# Engineering a minibinder against a bacterial sterol carrier protein

The target is a bacterial sterol carrier protein.

Target sequence: MSDIGGIVAGIKEKMKAEPDRVAKLAGLTATYQFNLSGEGGGGFYVSIADGVATIEEGTIDSPKCTVSVSLDNFTKITEGKLNPTAAFMSGQLKVSGDMSLAMKLQSIIG

Starting binder: SKAEAALVKLGLAFDEEEREEILDNYTRDELIEIAELLDEHFPEFAYDEDFEKMSKDELKKIIKERVKKINQ

Predicted complex (target, then binder):
């Protein structure tokens, strides 16, 4: 299992275990691309429509919102060792595209 | 823009306490820009208020309530 495959599986399990996350995505139609740089990195994307989230490895064409961060820093964020707002302010985490879609990021990966 | 960056910070924030701290760092005029940007991108939750007549504290309250609705 690749590092990206493990991350995708983890997000899927979180969505299953926490149905409130899916409820918070109701009414949203968007695709988020996550690019994790560095050794073991790669891409995955989250497609949201009709209150359903699907998560896939790889790169999707024309995502509405792109999040770029190193795999190491992404791991630290998920472990609670790096605050994602601080990472954004320092440039360690970058958001491009429709910045308003960042409003839903905690529901997706939080 | 500064307002767009604020939306990102608000979306990445962990809880209402962190959102309050984020908004405390903006001027009244910047809070108006943030509120207008939220109305532009989330028109289904748009405010029916004249932001130019609101205090900084009123703007912070409305923005927090709006972000909460967007995330429900």
């Amino acid at each position: 299992m690749s590092d990206i495959g493990g991350i995708v599986a983890g997000i899927k399990e979180k969505m299953k275990a926490e149905p409130d996350r899916v409820a918070k995505l109701a009414g949203l139609t968007a695709t988020y691309q996550f690019n994790l740089s560095g050794e073991g990195g790669g891409g995955f994307y989250v497609s949201i429509a009709d209150g359903v989230a699907t998560i896939e490895e790889g790169t999707i064409d024309s995502p509405k919102c792109t999040v770029s961060v190193s795999l190491d820093n992404f791991t630290k964020i998920t472990e609670g060792k790096l605050n994602p707002t601080a990472a954004f302010m320092s440039g360690q985490l970058k958001v491009s595209g429709d910045m308003s879609l960042a409003m839903k990021l905690q529901s997706i990966i939080g | 823009s500064k307002a767009e960056a604020a939306l990102v910070k608000l979306g990445l924030a962990f809880d209402e306490e962190e959102r309050e701290e984020i908004l405390d760092n903006y001027t009244r005029d910047e809070l108006i820009e943030i509120a207008e940007l939220l109305d532009e991108h989330f028109p289904e939750f748009a405010y029916d208020e004249d932001f130019e007549k609101m205090s900084k504290d009123e703007l912070k309250k409305i923005i927090k309530e709006r972000v909460k609705k967007i995330n429900q």

All structures and changes in binding described here are computed predictions, not laboratory measurements.

## The loop after helix 1

The first mutant, F14E, replaces binder Phe14, a loop residue that only grazes target Gln106. With this mutation, binding is expected to increase relative to the starting design. Glu14 rests against target Pro84, and binder Ile70 gains contact with target Met103. A charged side chain probably suits this peripheral site better than a little-used aromatic ring. The mutant becomes the template, the design on which further mutations are made.

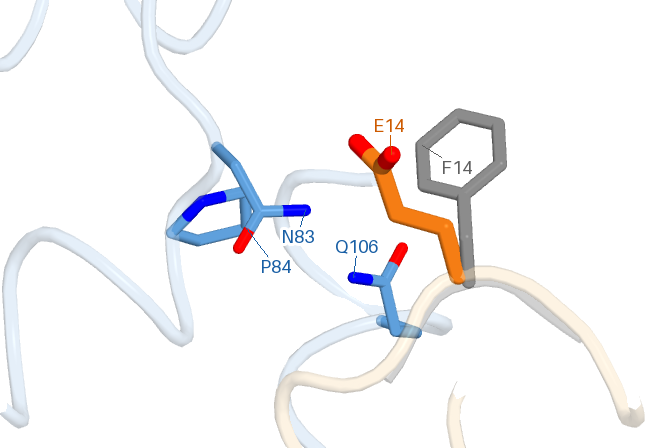
F14E beside target Asn83, Pro84 and Gln106, with the old side chain gray, the new one orange and target residues blue. These views use one predicted model apiece and draw its polar contacts as dashes; some don't hold up in repeat predictions, and the text doesn't count them.

## Helices 1 and 3

A5F+H41Y+S55T changes binder Ala5, which touches target Phe88 from helix 1; His41, which hydrogen-bonds to target Ser100 from helix 3; and Ser55, a loop residue without lasting target contact. Under these mutations, the interaction is predicted to be strongly disfavoured. Phe5 now meets target Met103, while Tyr41 lies against target Asn83, Thr85 and Ala86. The binder has evidently shifted, though this mutant alone cannot show which mutation is responsible. The template is kept.

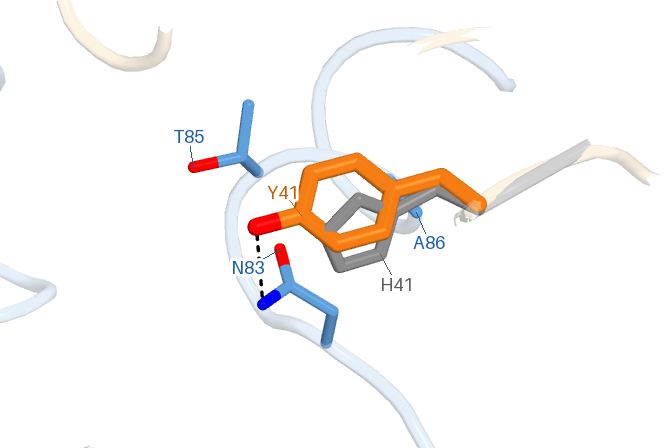
H41Y near target Asn83, Thr85 and Ala86, with the old binder laid onto the new pose.

A5F alone enlarges the binder alanine beside target Phe88. What happens to predicted binding is that it stays about the same. Phe5 touches the same partner, so there appears to be room for a ring but little reward for it. The template retains Ala5.

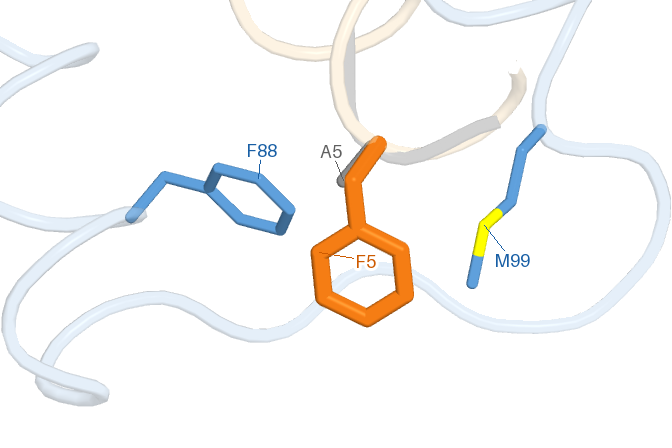
A5F with target Phe88 and Met99.

H41Y alone replaces the binder histidine that rests on and hydrogen-bonds to target Ser100. Against the template, this mutant loses heavily on predicted affinity. The binder adopts a different pose, again bringing Tyr41 to target Asn83, Thr85 and Ala86. H41Y is thus sufficient to explain the triple mutant's loss, perhaps because the larger ring fits poorly beside target Ser100. It is discarded.

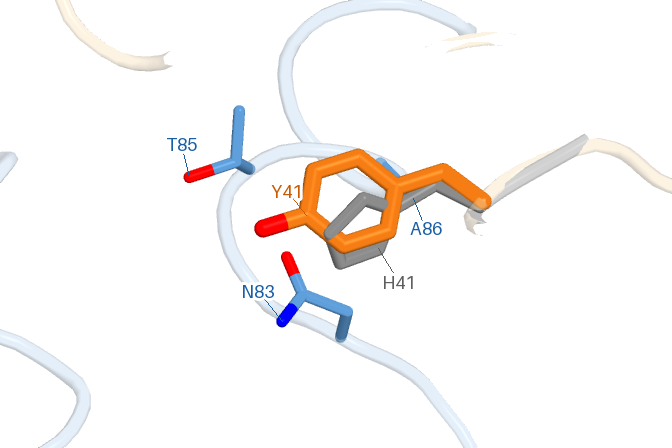
H41Y with target Asn83, Thr85 and Ala86, the old binder superimposed on the new pose.

E4D shortens binder Glu4, which leans on target Met99 from helix 1. Under E4D, the computed affinity hardly moves. Asp4 preserves both the contact and the negative charge, suggesting that the extra methylene matters little. Glu4 stays in the template.

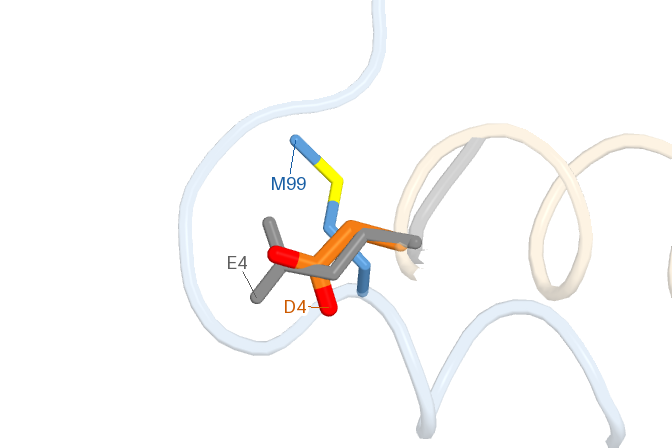
E4D beside target Met99.

A5D+K9L+H41N alters both helices. Binder Ala5 touches target Phe88; Lys9 lies across target Thr85, Phe88 and Met89, with a backbone hydrogen bond to the threonine; and His41 bonds to target Ser100. With these mutations, modelled affinity will probably increase.

Asp5 stays against target Phe88, Leu9 keeps the lysine's neighbours, and Asn41 only brushes target Asp98, Met99 and Ser100. Binder Glu18 and Leu38 also settle against target Thr85 and Met103, respectively. Leucine plausibly suits an aromatic ring and a methionine better than charged lysine does, although no single mutation can be credited. All three enter the template.

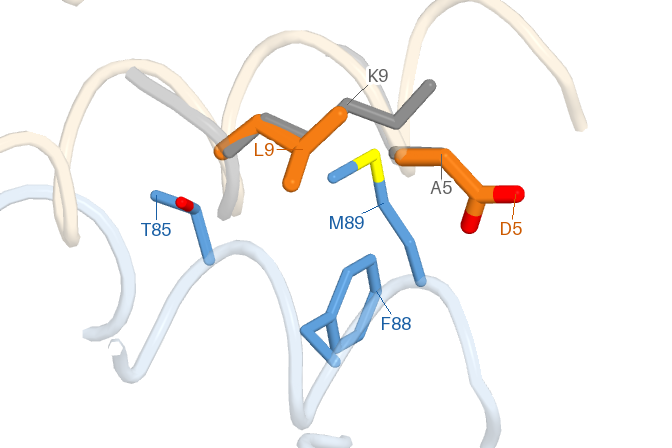
K9L and A5D with target Thr85, Phe88 and Met89.

## The helix 1 face and its flanks

E4K+L7V+L9A reverses the charge of binder Glu4, beside target Met99, and trims two binder leucines: Leu7, on target Met103, and Leu9, on target Thr85, Phe88 and Met89. Once these mutations are made, binding is expected to decrease relative to the template. Lys4 keeps its partner and Val7 touches target Met99 and Met103, but Ala9 no longer reaches target Thr85. Other binder residues gain contact with that threonine, apparently without compensating. Either the reduced hydrophobic surface or the reversed charge could be responsible, and the template stands.

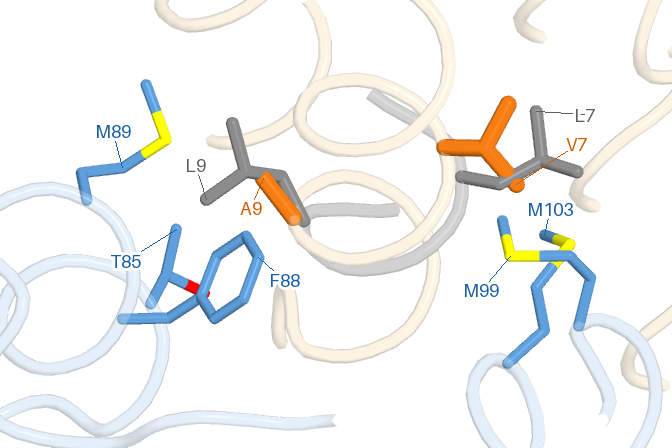
L9A and L7V with target Thr85, Phe88, Met89, Met99 and Met103.

D5F+N41Y puts aromatic rings in place of binder Asp5, against target Phe88, and Asn41, loosely adjoining target Asp98, Met99 and Ser100. Under this pair, the interaction is predicted to be disfavoured. Phe5 contacts target Phe88 and Met89, and Tyr41 meets target Met99, which binder Val8 no longer touches. The added bulk may disturb the seating of helix 1. Neither mutation is kept.

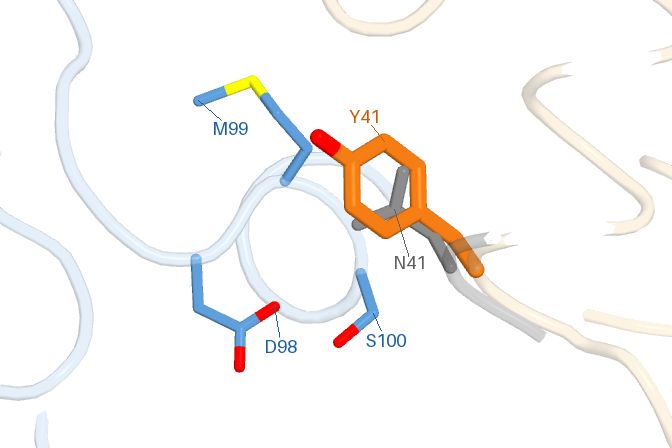
N41Y with target Asp98, Met99 and Ser100.

L12S replaces binder Leu12, which sits among target Pro84, Phe88 and Leu105. Predicted binding goes down sharply. The mutant cannot be placed reliably on the target, so no contacts can be assigned to Ser12. A small hydroxyl side chain would presumably leave this hydrophobic hollow unfilled. Leu12 is retained.

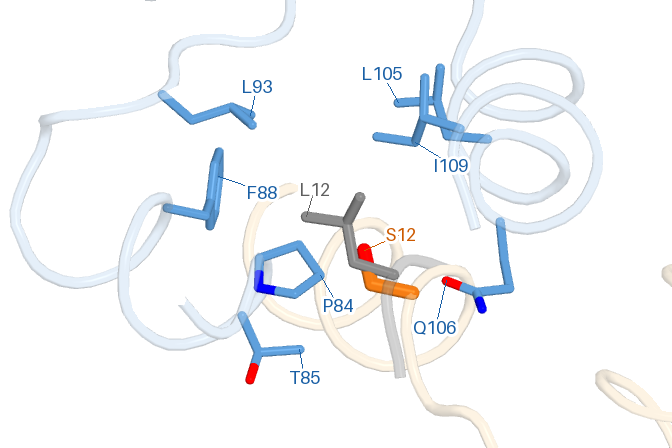
L12S laid onto the template's pose, among target residues including Pro84, Phe88 and Leu105.

D5A+E14L+N41Y changes binder Asp5, on target Phe88, and two lightly engaged binder residues: Glu14, near target Pro84 and Gln106, and Asn41, near target Asp98 through Ser100. Against the template, the mutant loses on computed affinity. Ala5 scarcely reaches target Phe88, Leu14 rests on target Pro84, and Tyr41 lies against target Ser100. Removing two negative charges may be costly, as may the tyrosine, but their effects cannot be separated. The template is unchanged.

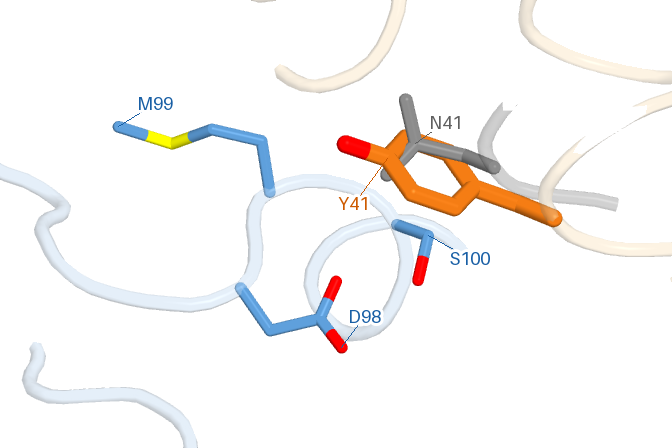
N41Y in the triple mutant, beside target Asp98, Met99 and Ser100.

L12H offers an imidazole ring in place of the binder leucine held by target Pro84, Phe88 and Leu105. Under L12H, predicted affinity moves far downward. Again no dependable pose emerges. Because histidine is much larger than serine, volume alone seems insufficient, and the site probably requires leucine's nonpolar character or its shape. The mutant is set aside.

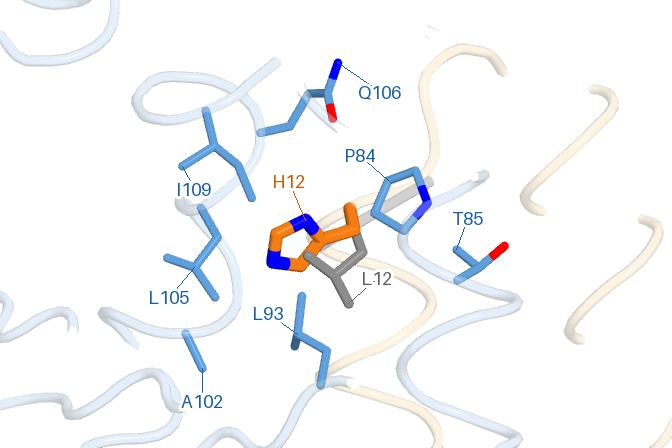
L12H laid onto the template's pose, with target residues including Pro84, Leu105 and Gln106.

## The edges of the interface

D5F+N71L replaces binder Asp5, on target Phe88, and Asn71, which skims target Lys24, Met103 and Lys104 from helix 4. With this pair, modelled affinity will probably decrease. Phe5 keeps contact with target Phe88, and Leu71 lies against target Lys104. Every mutant lacking the template's Asp5 has so far fallen behind it, which casts suspicion on that position, although each carries other mutations. The pair is not adopted.

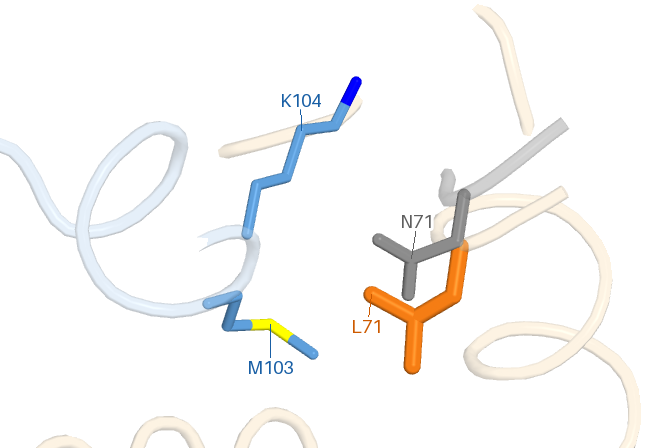
N71L with target Met103 and Lys104.

D5L changes only the binder aspartate next to target Phe88. Once it is introduced, binding is expected to decrease greatly relative to the template. Leu5 touches the same ring. Elsewhere, binder Leu7, Val8 and Leu12 gain contacts, while binder Ile70 leaves target Met103. These contacts do not explain so large a loss. The aspartate's charge or polarity may be what matters, which would also fit the earlier tie between alanine and phenylalanine, both nonpolar. Asp5 stays.

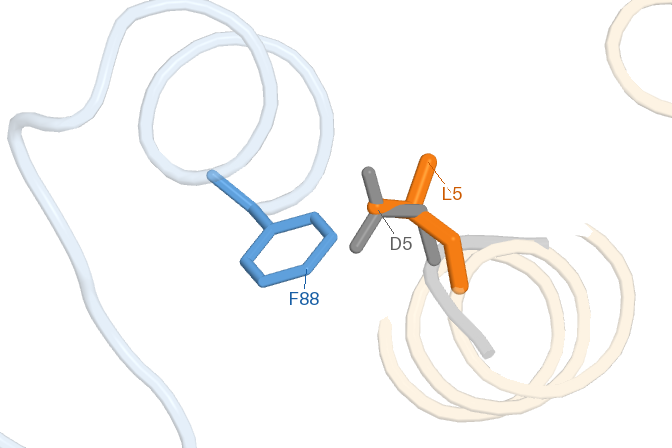
D5L beside target Phe88.

## The hydrophobic centre

L12K+F42P alters binder Leu12, among target Pro84, Phe88 and Leu105, and Phe42, a loop residue covering target Ser100 and Met103. Under these mutations, the interaction is predicted to be heavily disfavoured. The pose changes, leaving Lys12 just grazing target Met89 and Pro42 just grazing target Lys104. Burying a charge is generally costly, and proline both removes the aromatic surface and constrains the loop, so either could contribute. Both are rejected.

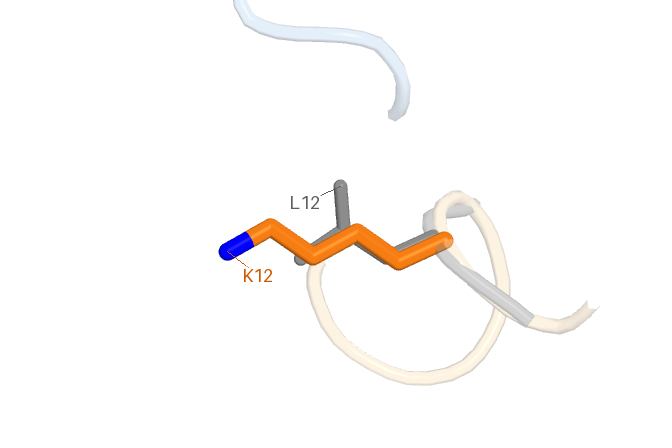
L12K with the old binder laid onto the new pose and no target residue close enough to draw.

L9Q introduces an amide where binder Leu9 spans target Thr85, Phe88 and Met89. What happens to predicted binding is that it goes down steeply. No trustworthy pose is found for the mutant. The patch appears to prefer a hydrocarbon side chain, and the original lysine may have served through its long aliphatic stem. The template keeps Leu9.

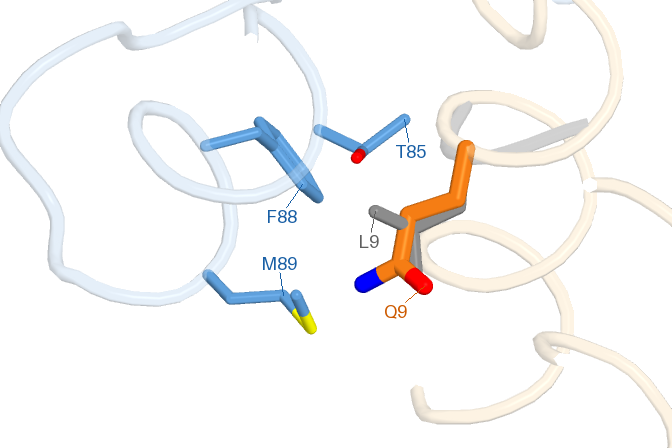
L9Q laid onto the template's pose, with target Thr85, Phe88 and Met89.

## Helix 4 and the preceding loop

S55T+N71L changes binder Ser55, which has no persistent target partner, and Asn71, in glancing contact with target Lys24, Met103 and Lys104. Against the template, this mutant wins on predicted affinity.

Thr55 still makes no regular contact, and Leu71 only brushes target Lys24 and Met103. The new interactions lie elsewhere: binder Leu7 reaches target Met99, and binder Leu12 and Asn41 form backbone hydrogen bonds with target Gln106 and Ser100, respectively. The effect may be indirect, through a subtle adjustment of the binder's fold, and neither mutation is tested alone. Both are carried forward.

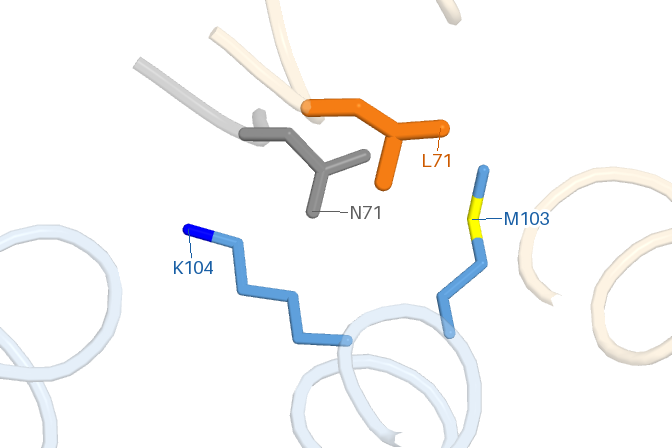
N71L, here paired with S55T, beside target Met103 and Lys104.

## The whole interface

This last mutant is the best design overall. It carries A5D+K9L+F14E+H41N+S55T+N71L, has a confidently modelled interface, and is predicted to bind far better than the starting design.

Final binder: SKAEDALVLLGLAEDEEEREEILDNYTRDELIEIAELLDENFPEFAYDEDFEKMTKDELKKIIKERVKKILQ

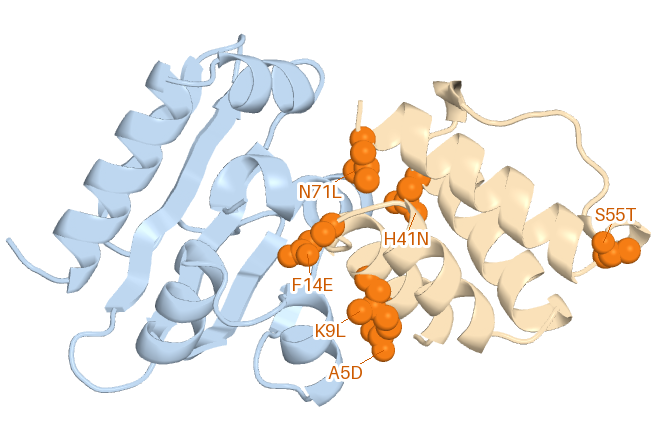
The final complex, with the target pale blue, the binder pale orange and side chains that differ from the start as orange spheres.

The predictions favour a binder that presents a nonpolar face on helix 1. Binder Leu12 sits among target Pro84, Phe88 and Leu105, and binder Leu9 covers target Thr85, Phe88 and Met89; leucine is the preferred residue among those tried at both positions. Binder Leu7 and Val8 extend this face toward target Met99, while binder Leu38, Phe42 and Val67 gather around target Met103. Support for these additional positions comes mainly from modelled contacts, as it does for binder Glu18, which hydrogen-bonds to target Asn83 and Thr85.

Around that centre, the favoured binders carry polar side chains: aspartate at position 5, glutamate at 14 and a compact asparagine at 41, with either acidic residue at 4. Binder Thr55 and Leu71 are supported only as a pair. The predictions argue against polar or charged replacements for binder Leu12, glutamine at 9, a hydrophobic replacement for Asp5, and tyrosine at 41.